Mutating a minibinder against a response regulator transcription factor

The starting design is an 89-residue minibinder that lays its β-sheet across helices and a strand of a response regulator transcription factor from Pseudomonadota. All structures and effects on binding here are computed, so they are plausible estimates and not measurements.

Target sequence: MAGPILHIAIVDDDASVRRALARLLVAFDIEAKTFATGAEFLESLSHGPPDCLMLDVHMPGMTGLEVQLSLAESGIHLPVIIITAHDEPKAIGQTLKAGAMACLSKPLDEMVLLETIHSAFGRGPRPPSQVRG

Starting binder: PSLEELIRLMEENGARVYEERFKEAILLIVTFPGKPGYRMAVFIADDEAFVRVTANGKTKVLEFDPDDEEELIESIIEAFKELVEEAEQ

Co-folded model of the target and the binder:
Amino acid sequence: MAGPILHIAIVDDDASVRRALARLLVAFDIEAKTFATGAEFLESLSHGPPDCLMLDVHMPGMTGLEVQLSLAESGIHLPVIIITAHDEPKAIGQTLKAGAMACLSKPLDEMVLLETIHSAFGRGPRPPSQVRG
Amino acid sequence: PSLEELIRLMEENGARVYEERFKEAILLIVTFPGKPGYRMAVFIADDEAFVRVTANGKTKVLEFDPDDEEELIESIIEAFKELVEEAEQ
């Protein structure tokens, strides 16, 4: 049993990434909503913000950095975890300077992701009952 | 102290450190179990280095010259100490 259920939004233009991340979060009792574009995510905020945003750096149209800047302009203080493919140090630096709480490499390590979420909320999701490994 | 020794120092003082190495950059993410509003990110690349400190919802970025490794390491230590002190208050 944990405290309130966390709601995490996932923004990534790759459908297989969205599906994999959503399934991972649900396995840890986190509610996940996925968005193919930053614009779709920003529009969804009128229906209530999530607790945390997992955000791809590279997307056609609106970039991850542009999403971060739009949130700041709207006065929305939302924990942002950047997810990225390798070898993008300048983009990583920009998103961290813009306020991202963490940046994680694809493919995501389950333990690293869970630890990152836990550090953001202090009482994150409980890991699945399994032998470590 | 080396970067590896700095990581050990931070872990000895209650932090969890995640290290990601890219081809031309290093990222450290420093968190404190049970203290979600307190974290630090250290980014070191060939032409830039910075420390981003988040405490109680407030964030600041301190930029450094990566060529001056001693200054960078000392500044990371100082930022970390201030972060720990703020987390205790």
């Amino acid at each position: 049993m944990a405290g309130p259920i966390l709601h995490i939004a996932i923004v990534d233009d790759d459908a297989s990434v969205r599906r994999a991340l959503a399934r991972l979060l649900v396995a840890f009792d986190i509610e996940a909503k996925t968005f193919a574009t930053g614009a779709e995510f920003l529009e969804s905020l009128s229906h209530g913000p999530p607790d945390c945003l997992m955000l791809d750096v590279h997307m056609p149209g609106m970039t991850g950095l542009e999403v971060q800047l739009s949130l700041a302009e709207s006065g929305i203080h939302l924990p942002v975890i950047i997810i990225t493919a390798h070898d993008e140090p300048k983009a990583i630096g920009q998103t961290l300077k813009a306020g991202a709480m963490a940046c994680l490499s694809k493919p995501l390590d389950e333990m690293v992701l869970l630890e990152t979420i836990h550090s953001a909320f202090g009482r994150g999701p409980r890991p699945p009952s399994q032998v470590r490994g | 102290p080396s970067l590896e020794e700095l990581i050990r120092l931070m872990e000895e003082n209650g932090a969890r450190v995640y290290e990601e190495r890219f081809k031309e950059a290093i990222l450290l993410i420093v968190t404190f179990p049970g203290k979600p509003g307190y974290r630090m990110a250290v980014f070191i690349a060939d032409d830039e280095a910075f420390v981003r400190v988040t405490a109680n919802g407030k964030t600041k970025v301190l930029e450094f010259d990566p060529d001056d490794e001693e200054e960078l390491i000392e500044s990371i230590i100082e930022a970390f100490k201030e972060l720990v002190e703020e987390a205790e208050q």

The binder's Phe22, Leu27, Phe43 and Phe50 cover the target helix that runs through Pro89, Ile92, Leu96 and Lys97. Binder Glu48 and Glu63 pair with that lysine, while the binder's first strand reaches target Leu104, Ser105, Val112 and Glu115. Each variant is made from the best design so far, called the baseline.

The first variant is Lys23→Met + Phe50→Tyr. Lys23 grazes target Asp87 from a loop, and Phe50 rests on target Gly93, Leu96 and Lys97. The pair is predicted to destabilize the complex. No reliable pose emerges, so contacts cannot explain the result, although a hydroxyl may be costly to bury against this helix.

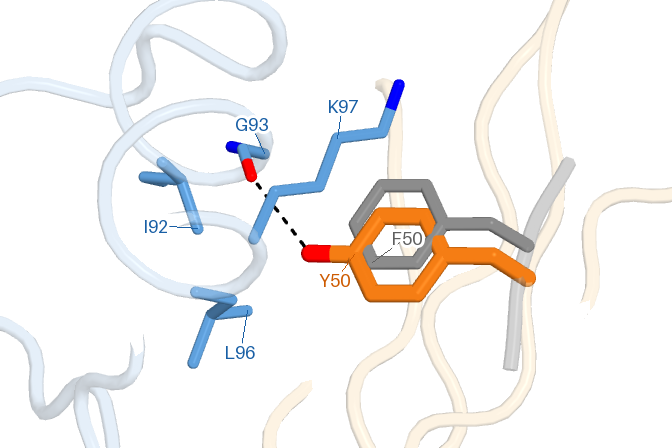
Phe50→Tyr near target Gly93, Leu96 and Lys97, with the old side chain gray, the new one orange and target residues blue. Throughout, dashed lines are the polar contacts of just the one model drawn; the text counts only contacts that most of the models share.

Leu27→Val + Ala41→Phe + Phe50→Leu alters three neighboring strands. Leu27 touches target Leu96 and Cys103, Ala41 has no steady partner, and Phe50 lies on the helix. This is also predicted to destabilize the complex, and the binder's placement becomes uncertain. Redistributing bulk may spoil the fit of the sheet.

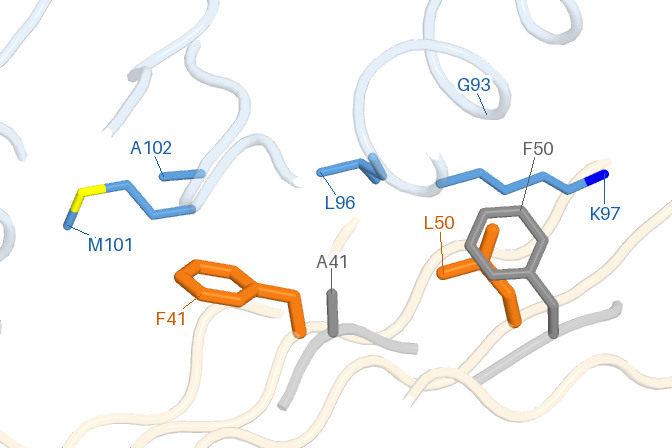
Phe50→Leu and Ala41→Phe with target Leu96, Lys97, Met101 and Ala102.

In Arg16→Leu + Phe43→Leu + Glu63→Trp, the old arginine and glutamate form salt bridges with target Glu115 and Lys97, and Phe43 covers target Pro89, Ile92 and Gly93. The prediction is a less stable complex, with no dependable pose. Losing either charge pairing or aromatic surface could be responsible.

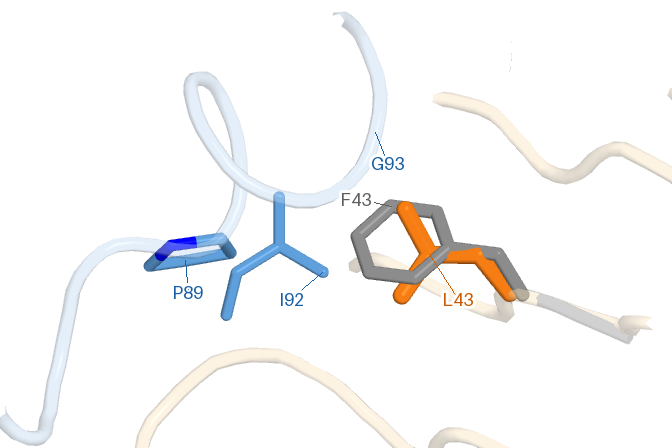
Phe43→Leu, laid onto the earlier design's pose, beside target Pro89, Ile92 and Gly93.

Ala41→Gln + Val61→Thr changes two strand residues that have no steady target contact. It is predicted to stabilize the complex greatly and becomes the baseline. Gln41 hydrogen-bonds to the backbone of target Ala100 and Met101, while Thr61 stays unengaged. Glutamine is thus the likelier contributor, probably because its amide reaches backbone groups that alanine cannot satisfy, though neither mutation is tested alone.

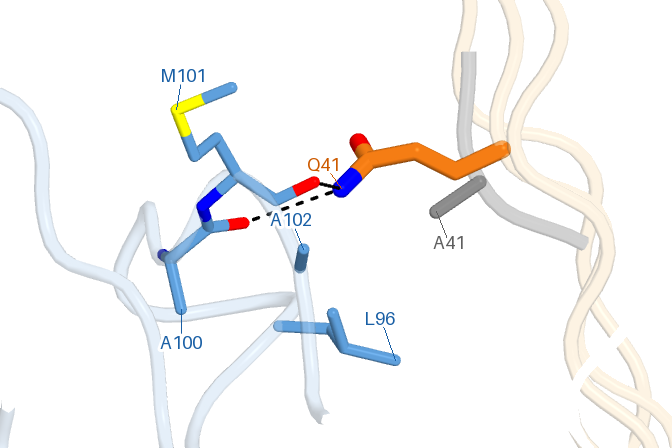
Ala41→Gln with target Leu96, Ala100, Met101 and Ala102.

Next comes Tyr18→Leu + Arg52→Phe. Tyr18 lies against target Leu104 and Val112, and Arg52 now leans on target Lys97. The mutations are predicted to destabilize the complex. Leu18 keeps only Val112, and although Phe52 adds target Leu96, binder Glu48 loses its salt bridge to Lys97. These losses may outweigh the new nonpolar contact.

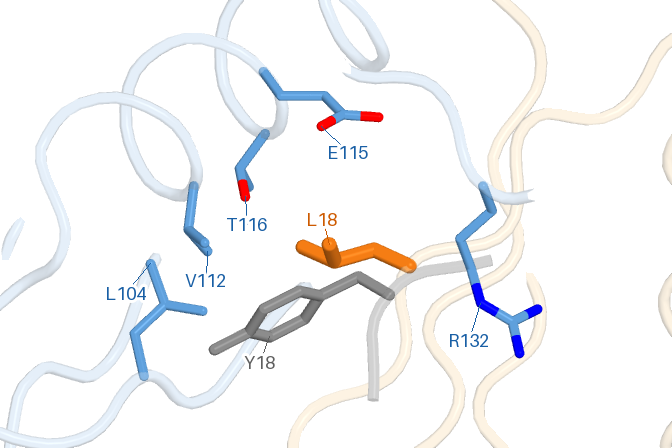
Tyr18→Leu near target Leu104, Val112 and Glu115.

Arg16→Leu + Thr31→Asp + Glu48→Asn replaces salt-bridge partners of target Glu115 and Lys97, along with a threonine that brushes target Ser119. A large destabilization is predicted, and the binder cannot be placed with confidence. Removing both ion pairs while putting a carboxylate beside the target is a possible cause.

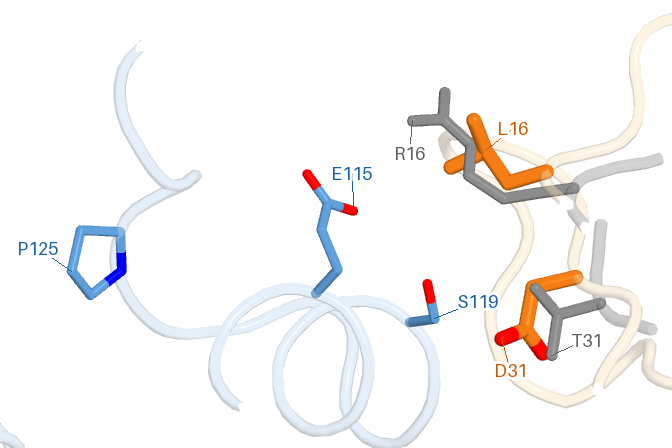
Arg16→Leu and Thr31→Asp with target Glu115, Ser119 and Pro125.

Glu20→Trp + Pro36→Leu changes a strand residue hydrogen-bonded to target Ser105 and a loop residue resting on target Gly122. This is predicted to destabilize the complex strongly. With no trustworthy pose, the cause stays open: tryptophan may be too large, or the loop may need proline's rigidity.

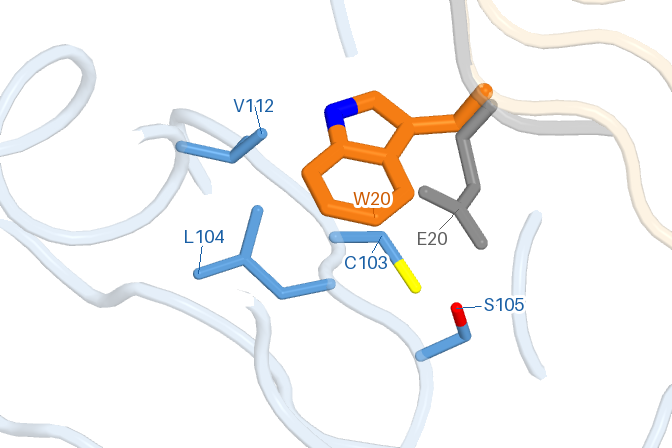
Glu20→Trp beside target Cys103, Leu104 and Ser105.

In Phe22→Asp + Glu48→Gln + Arg52→Gln, the original ring contacts target Ile92, Cys103 and Ser105, and the other two residues meet target Lys97. The complex is predicted to be much less stable, and its arrangement is unresolved. A charged aspartate would plausibly suit the ring's partly nonpolar site poorly.

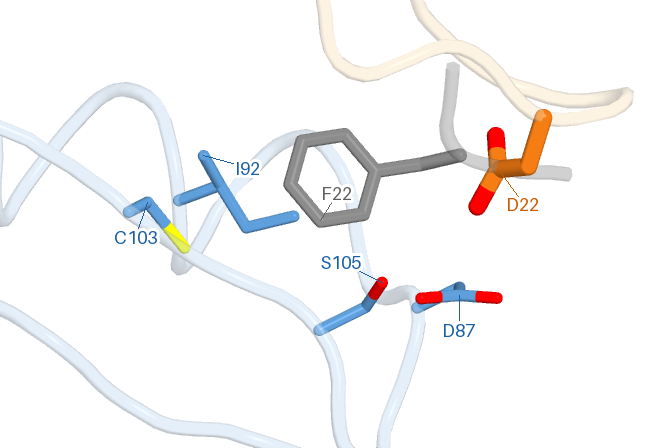
Phe22→Asp, laid onto the earlier design's pose, near target Asp87, Ile92, Cys103 and Ser105.

Tyr18→Ile + Glu20→Ile + Arg52→Asn revisits the tyrosine on target Leu104 and Val112, the glutamate bonded to Ser105 and the arginine against Lys97. The combination is predicted to stabilize the complex and is carried forward. Ile18 meets target Glu115, Ile20 takes over Leu104, and Asn52 hydrogen-bonds to the backbone of target Leu96. Binder Ala45 also gains target Pro89. Isoleucine favors strands and offers compact nonpolar surface, which may complement the new backbone bond.

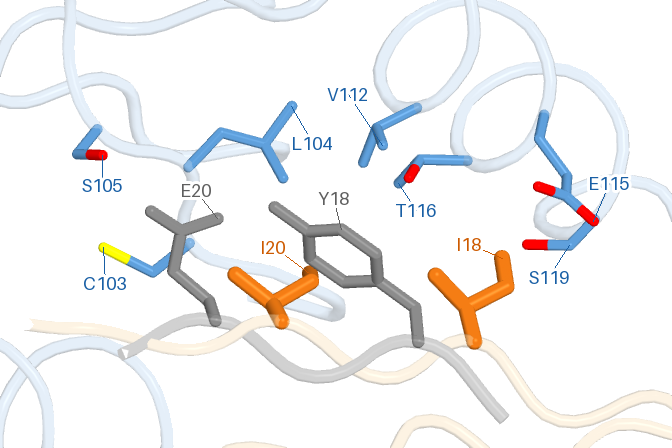
Tyr18→Ile and Glu20→Ile with target Leu104, Ser105, Val112 and Glu115.

Ile20→Lys + Glu24→Arg replaces the isoleucine on target Leu104 and a loop residue that skims target Pro89. It is predicted to destabilize the complex. Lys20 still touches Leu104 and bonds to target Ser105, and other hydrogen bonds appear, but binder Gln41 loses its bond to target Ala100. The contacts give no clear explanation; a charge beside Leu104 may be unfavorable.

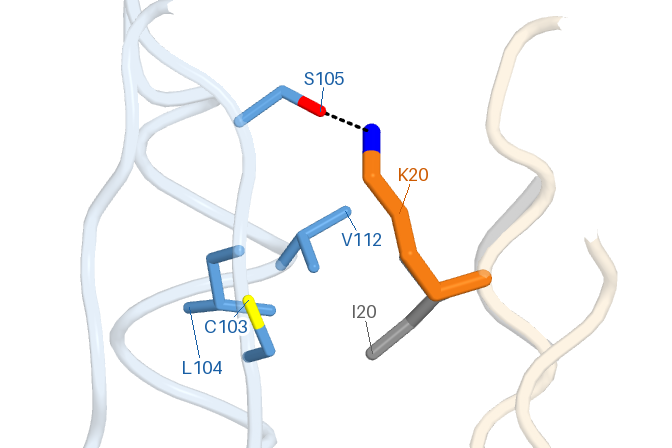
Ile20→Lys near target Leu104, Ser105 and Val112.

With Thr31→Ser + Gln41→Ser, the outgoing threonine lightly touches target Ser119, and the glutamine bonds to the target backbone at Ala100 and Met101. Predicted stability is about the same, so the baseline stays. Ser31 settles against Ser119 and Ser41 retains the Met101 bond, suggesting that a smaller polar group can serve at position 41.

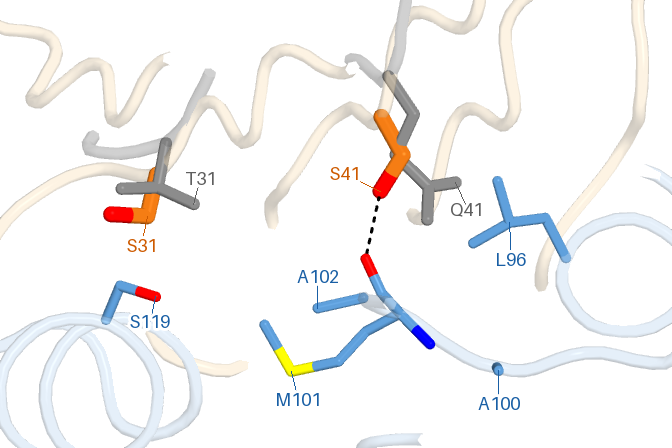
Gln41→Ser and Thr31→Ser with target Ala100, Met101 and Ser119.

Thr31→Ser + Tyr38→Trp + Glu63→Asp involves the same threonine, a tyrosine without steady target contact, and a partner of target Lys97. The complex is predicted to be essentially as stable as before, and the mutations are not kept. Trp38 finds no partner, while Asp63 preserves the salt bridge, which apparently tolerates a shorter acid.

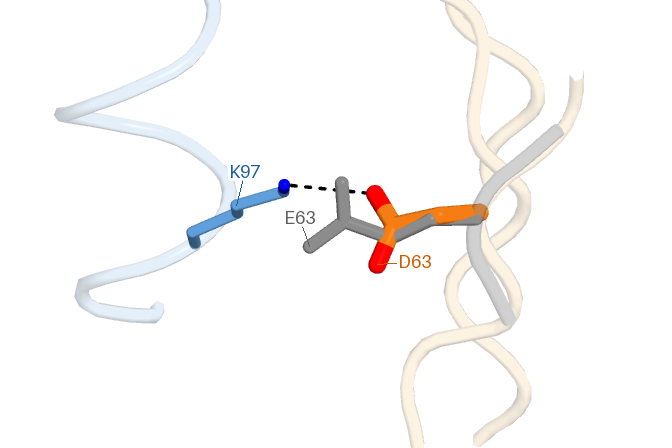
Glu63→Asp beside target Lys97.

In Lys35→Tyr + Phe50→Leu + Glu63→Gln, the loop lysine has no steady partner, Phe50 covers target Gly93, Leu96 and Lys97, and Glu63 pairs with Lys97. Little change in stability is predicted, and the baseline stands. Leu50 gives up Leu96, Gln63 hydrogen-bonds to Lys97, and Tyr35 grazes target Ala120. New contacts from binder Thr31 and Pro36 to target Ser119 through Phe121 may offset the losses.

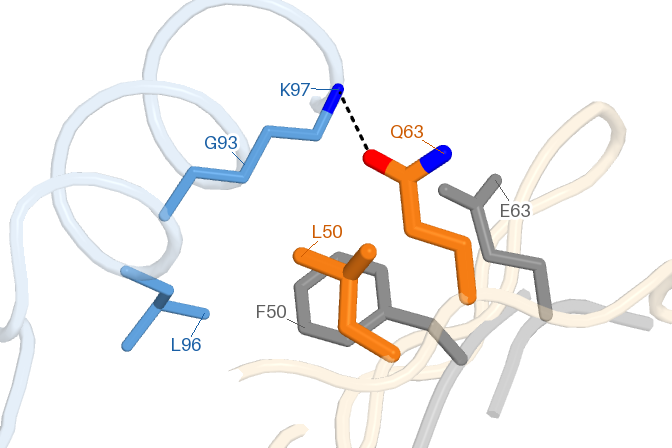
Phe50→Leu and Glu63→Gln with target Gly93, Leu96 and Lys97.

Leu27→Phe + Pro33→Asn + Ala45→Pro changes the leucine on target Leu96, an unengaged loop proline and the alanine on target Pro89. It is predicted to destabilize the complex severely. Phe27 adds target Ala102, but Pro45 only brushes Pro89, binder Ala25 leaves it, and binder Glu48 loses its salt bridge. Proline in a strand, or extra bulk at position 27, may distort the fit.

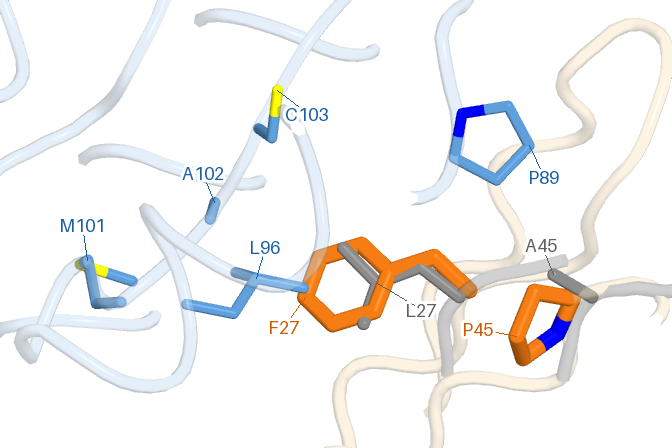
Leu27→Phe and Ala45→Pro near target Pro89, Leu96 and Ala102.

In Arg16→Tyr + Phe22→Ile + Phe50→Leu, the arginine now only skims the target around Glu115 and Ser119, Phe22 spans target Asp87, Ile92 and Cys103 through Ser105, and Phe50 covers target Gly93, Leu96 and Lys97. The variant is predicted to destabilize the complex. Tyr16 hydrogen-bonds to Glu115, but Ile22 loses the target strand and Leu50 keeps only Lys97. The smaller side chains probably cannot replace both rings' coverage.

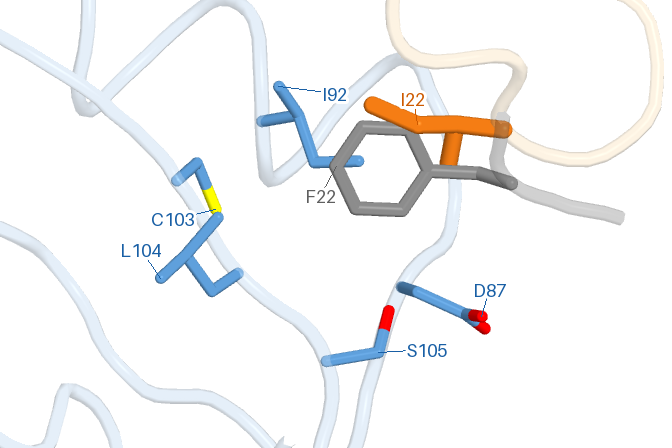
Phe22→Ile with target Asp87, Ile92, Cys103, Leu104 and Ser105.

Leu27→Phe + Ile29→Asp + Phe32→Leu replaces the leucine on target Leu96, an isoleucine on target Ala102 and a loop residue without steady contact. Destabilization is predicted. Asp29 only skims target Met101, and binder Ala25 and Ala45 both lose target Pro89. Both Phe27 variants loosen the Pro89 contact, so the ring may act as a wedge, although burying aspartate could also be costly.

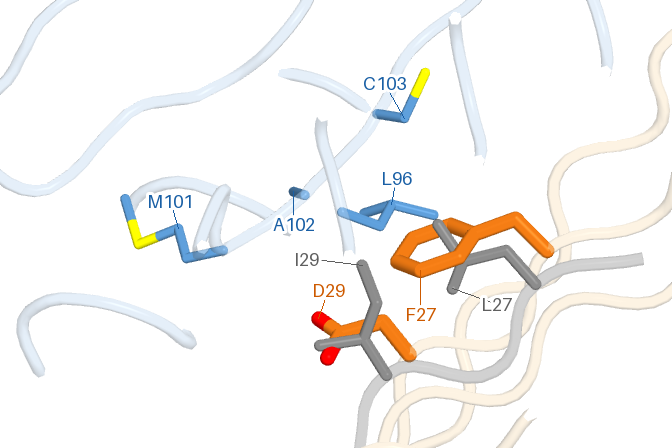
Leu27→Phe and Ile29→Asp with target Leu96, Met101, Ala102 and Cys103.

Arg16→Ser + Pro33→Phe + Asp67→Glu changes the arginine that skims target Glu115 and Ser119, plus two loop residues without steady partners. It is predicted to stabilize the complex and becomes the baseline. Phe33 lies against target His118 and Gly122, and binder Gly34 and Lys35 form backbone hydrogen bonds with target Ala120, though Gln41 loses its Ala100 bond. Ser16 merely brushes Ser119 and Glu67 stays unengaged, so the newly anchored loop is the likeliest explanation, although no mutation is isolated.

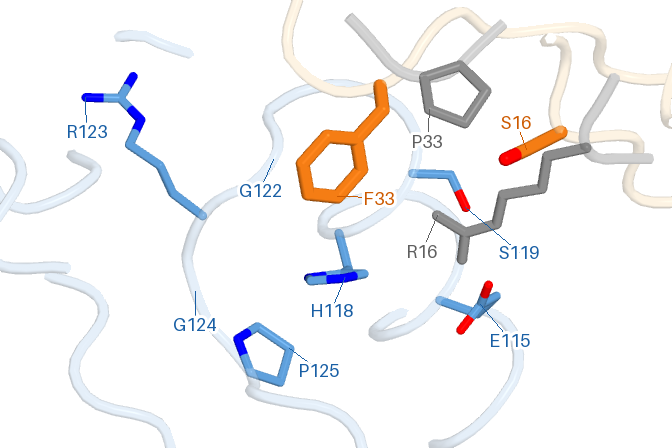
Arg16→Ser and Pro33→Phe with target Glu115, His118, Ser119 and Gly122.

This last baseline is the best design overall, with a confidently modelled interface and a complex predicted to be far more stable than at the start. It carries Arg16→Ser + Tyr18→Ile + Glu20→Ile + Pro33→Phe + Ala41→Gln + Arg52→Asn + Val61→Thr + Asp67→Glu.

Final binder: PSLEELIRLMEENGASVIEIRFKEAILLIVTFFGKPGYRMQVFIADDEAFVNVTANGKTKTLEFDPEDEEELIESIIEAFKELVEEAEQ

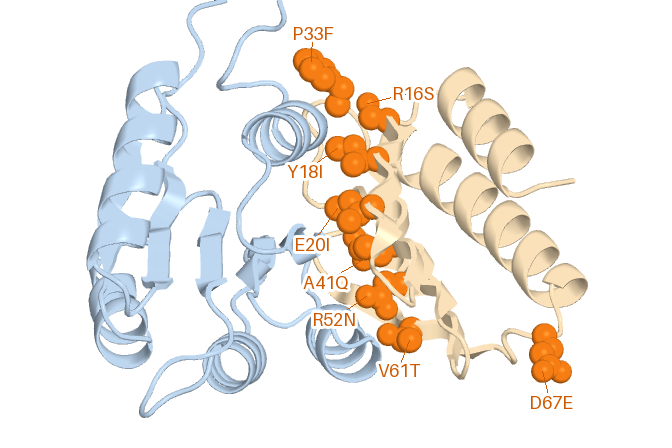
The final complex, with the target pale blue, the binder pale orange and side chains that differ from the start as orange spheres.

For this target, the predictions favor a nonpolar sheet face: aromatic rings at binder positions 22, 43 and 50 along the target helix from Pro89 to Lys97, leucine at 27, and isoleucines at 18, 20 and 29. They also favor neutral polar side chains at 41 and 52 that bond to the target backbone at Met101 and Leu96, and an acid at 48 with an acid or amide at 63 facing target Lys97. At the edge, the preferred design places a ring at 33 on target His118, with the adjoining loop bonded to Ala120. Though always tested alongside other mutations, the changes to avoid appear to be charges at 20, 22, 29 or 31, bulky rings at 20, 27 or 41, proline at 45, and shrinking the rings at 22 and 50 together.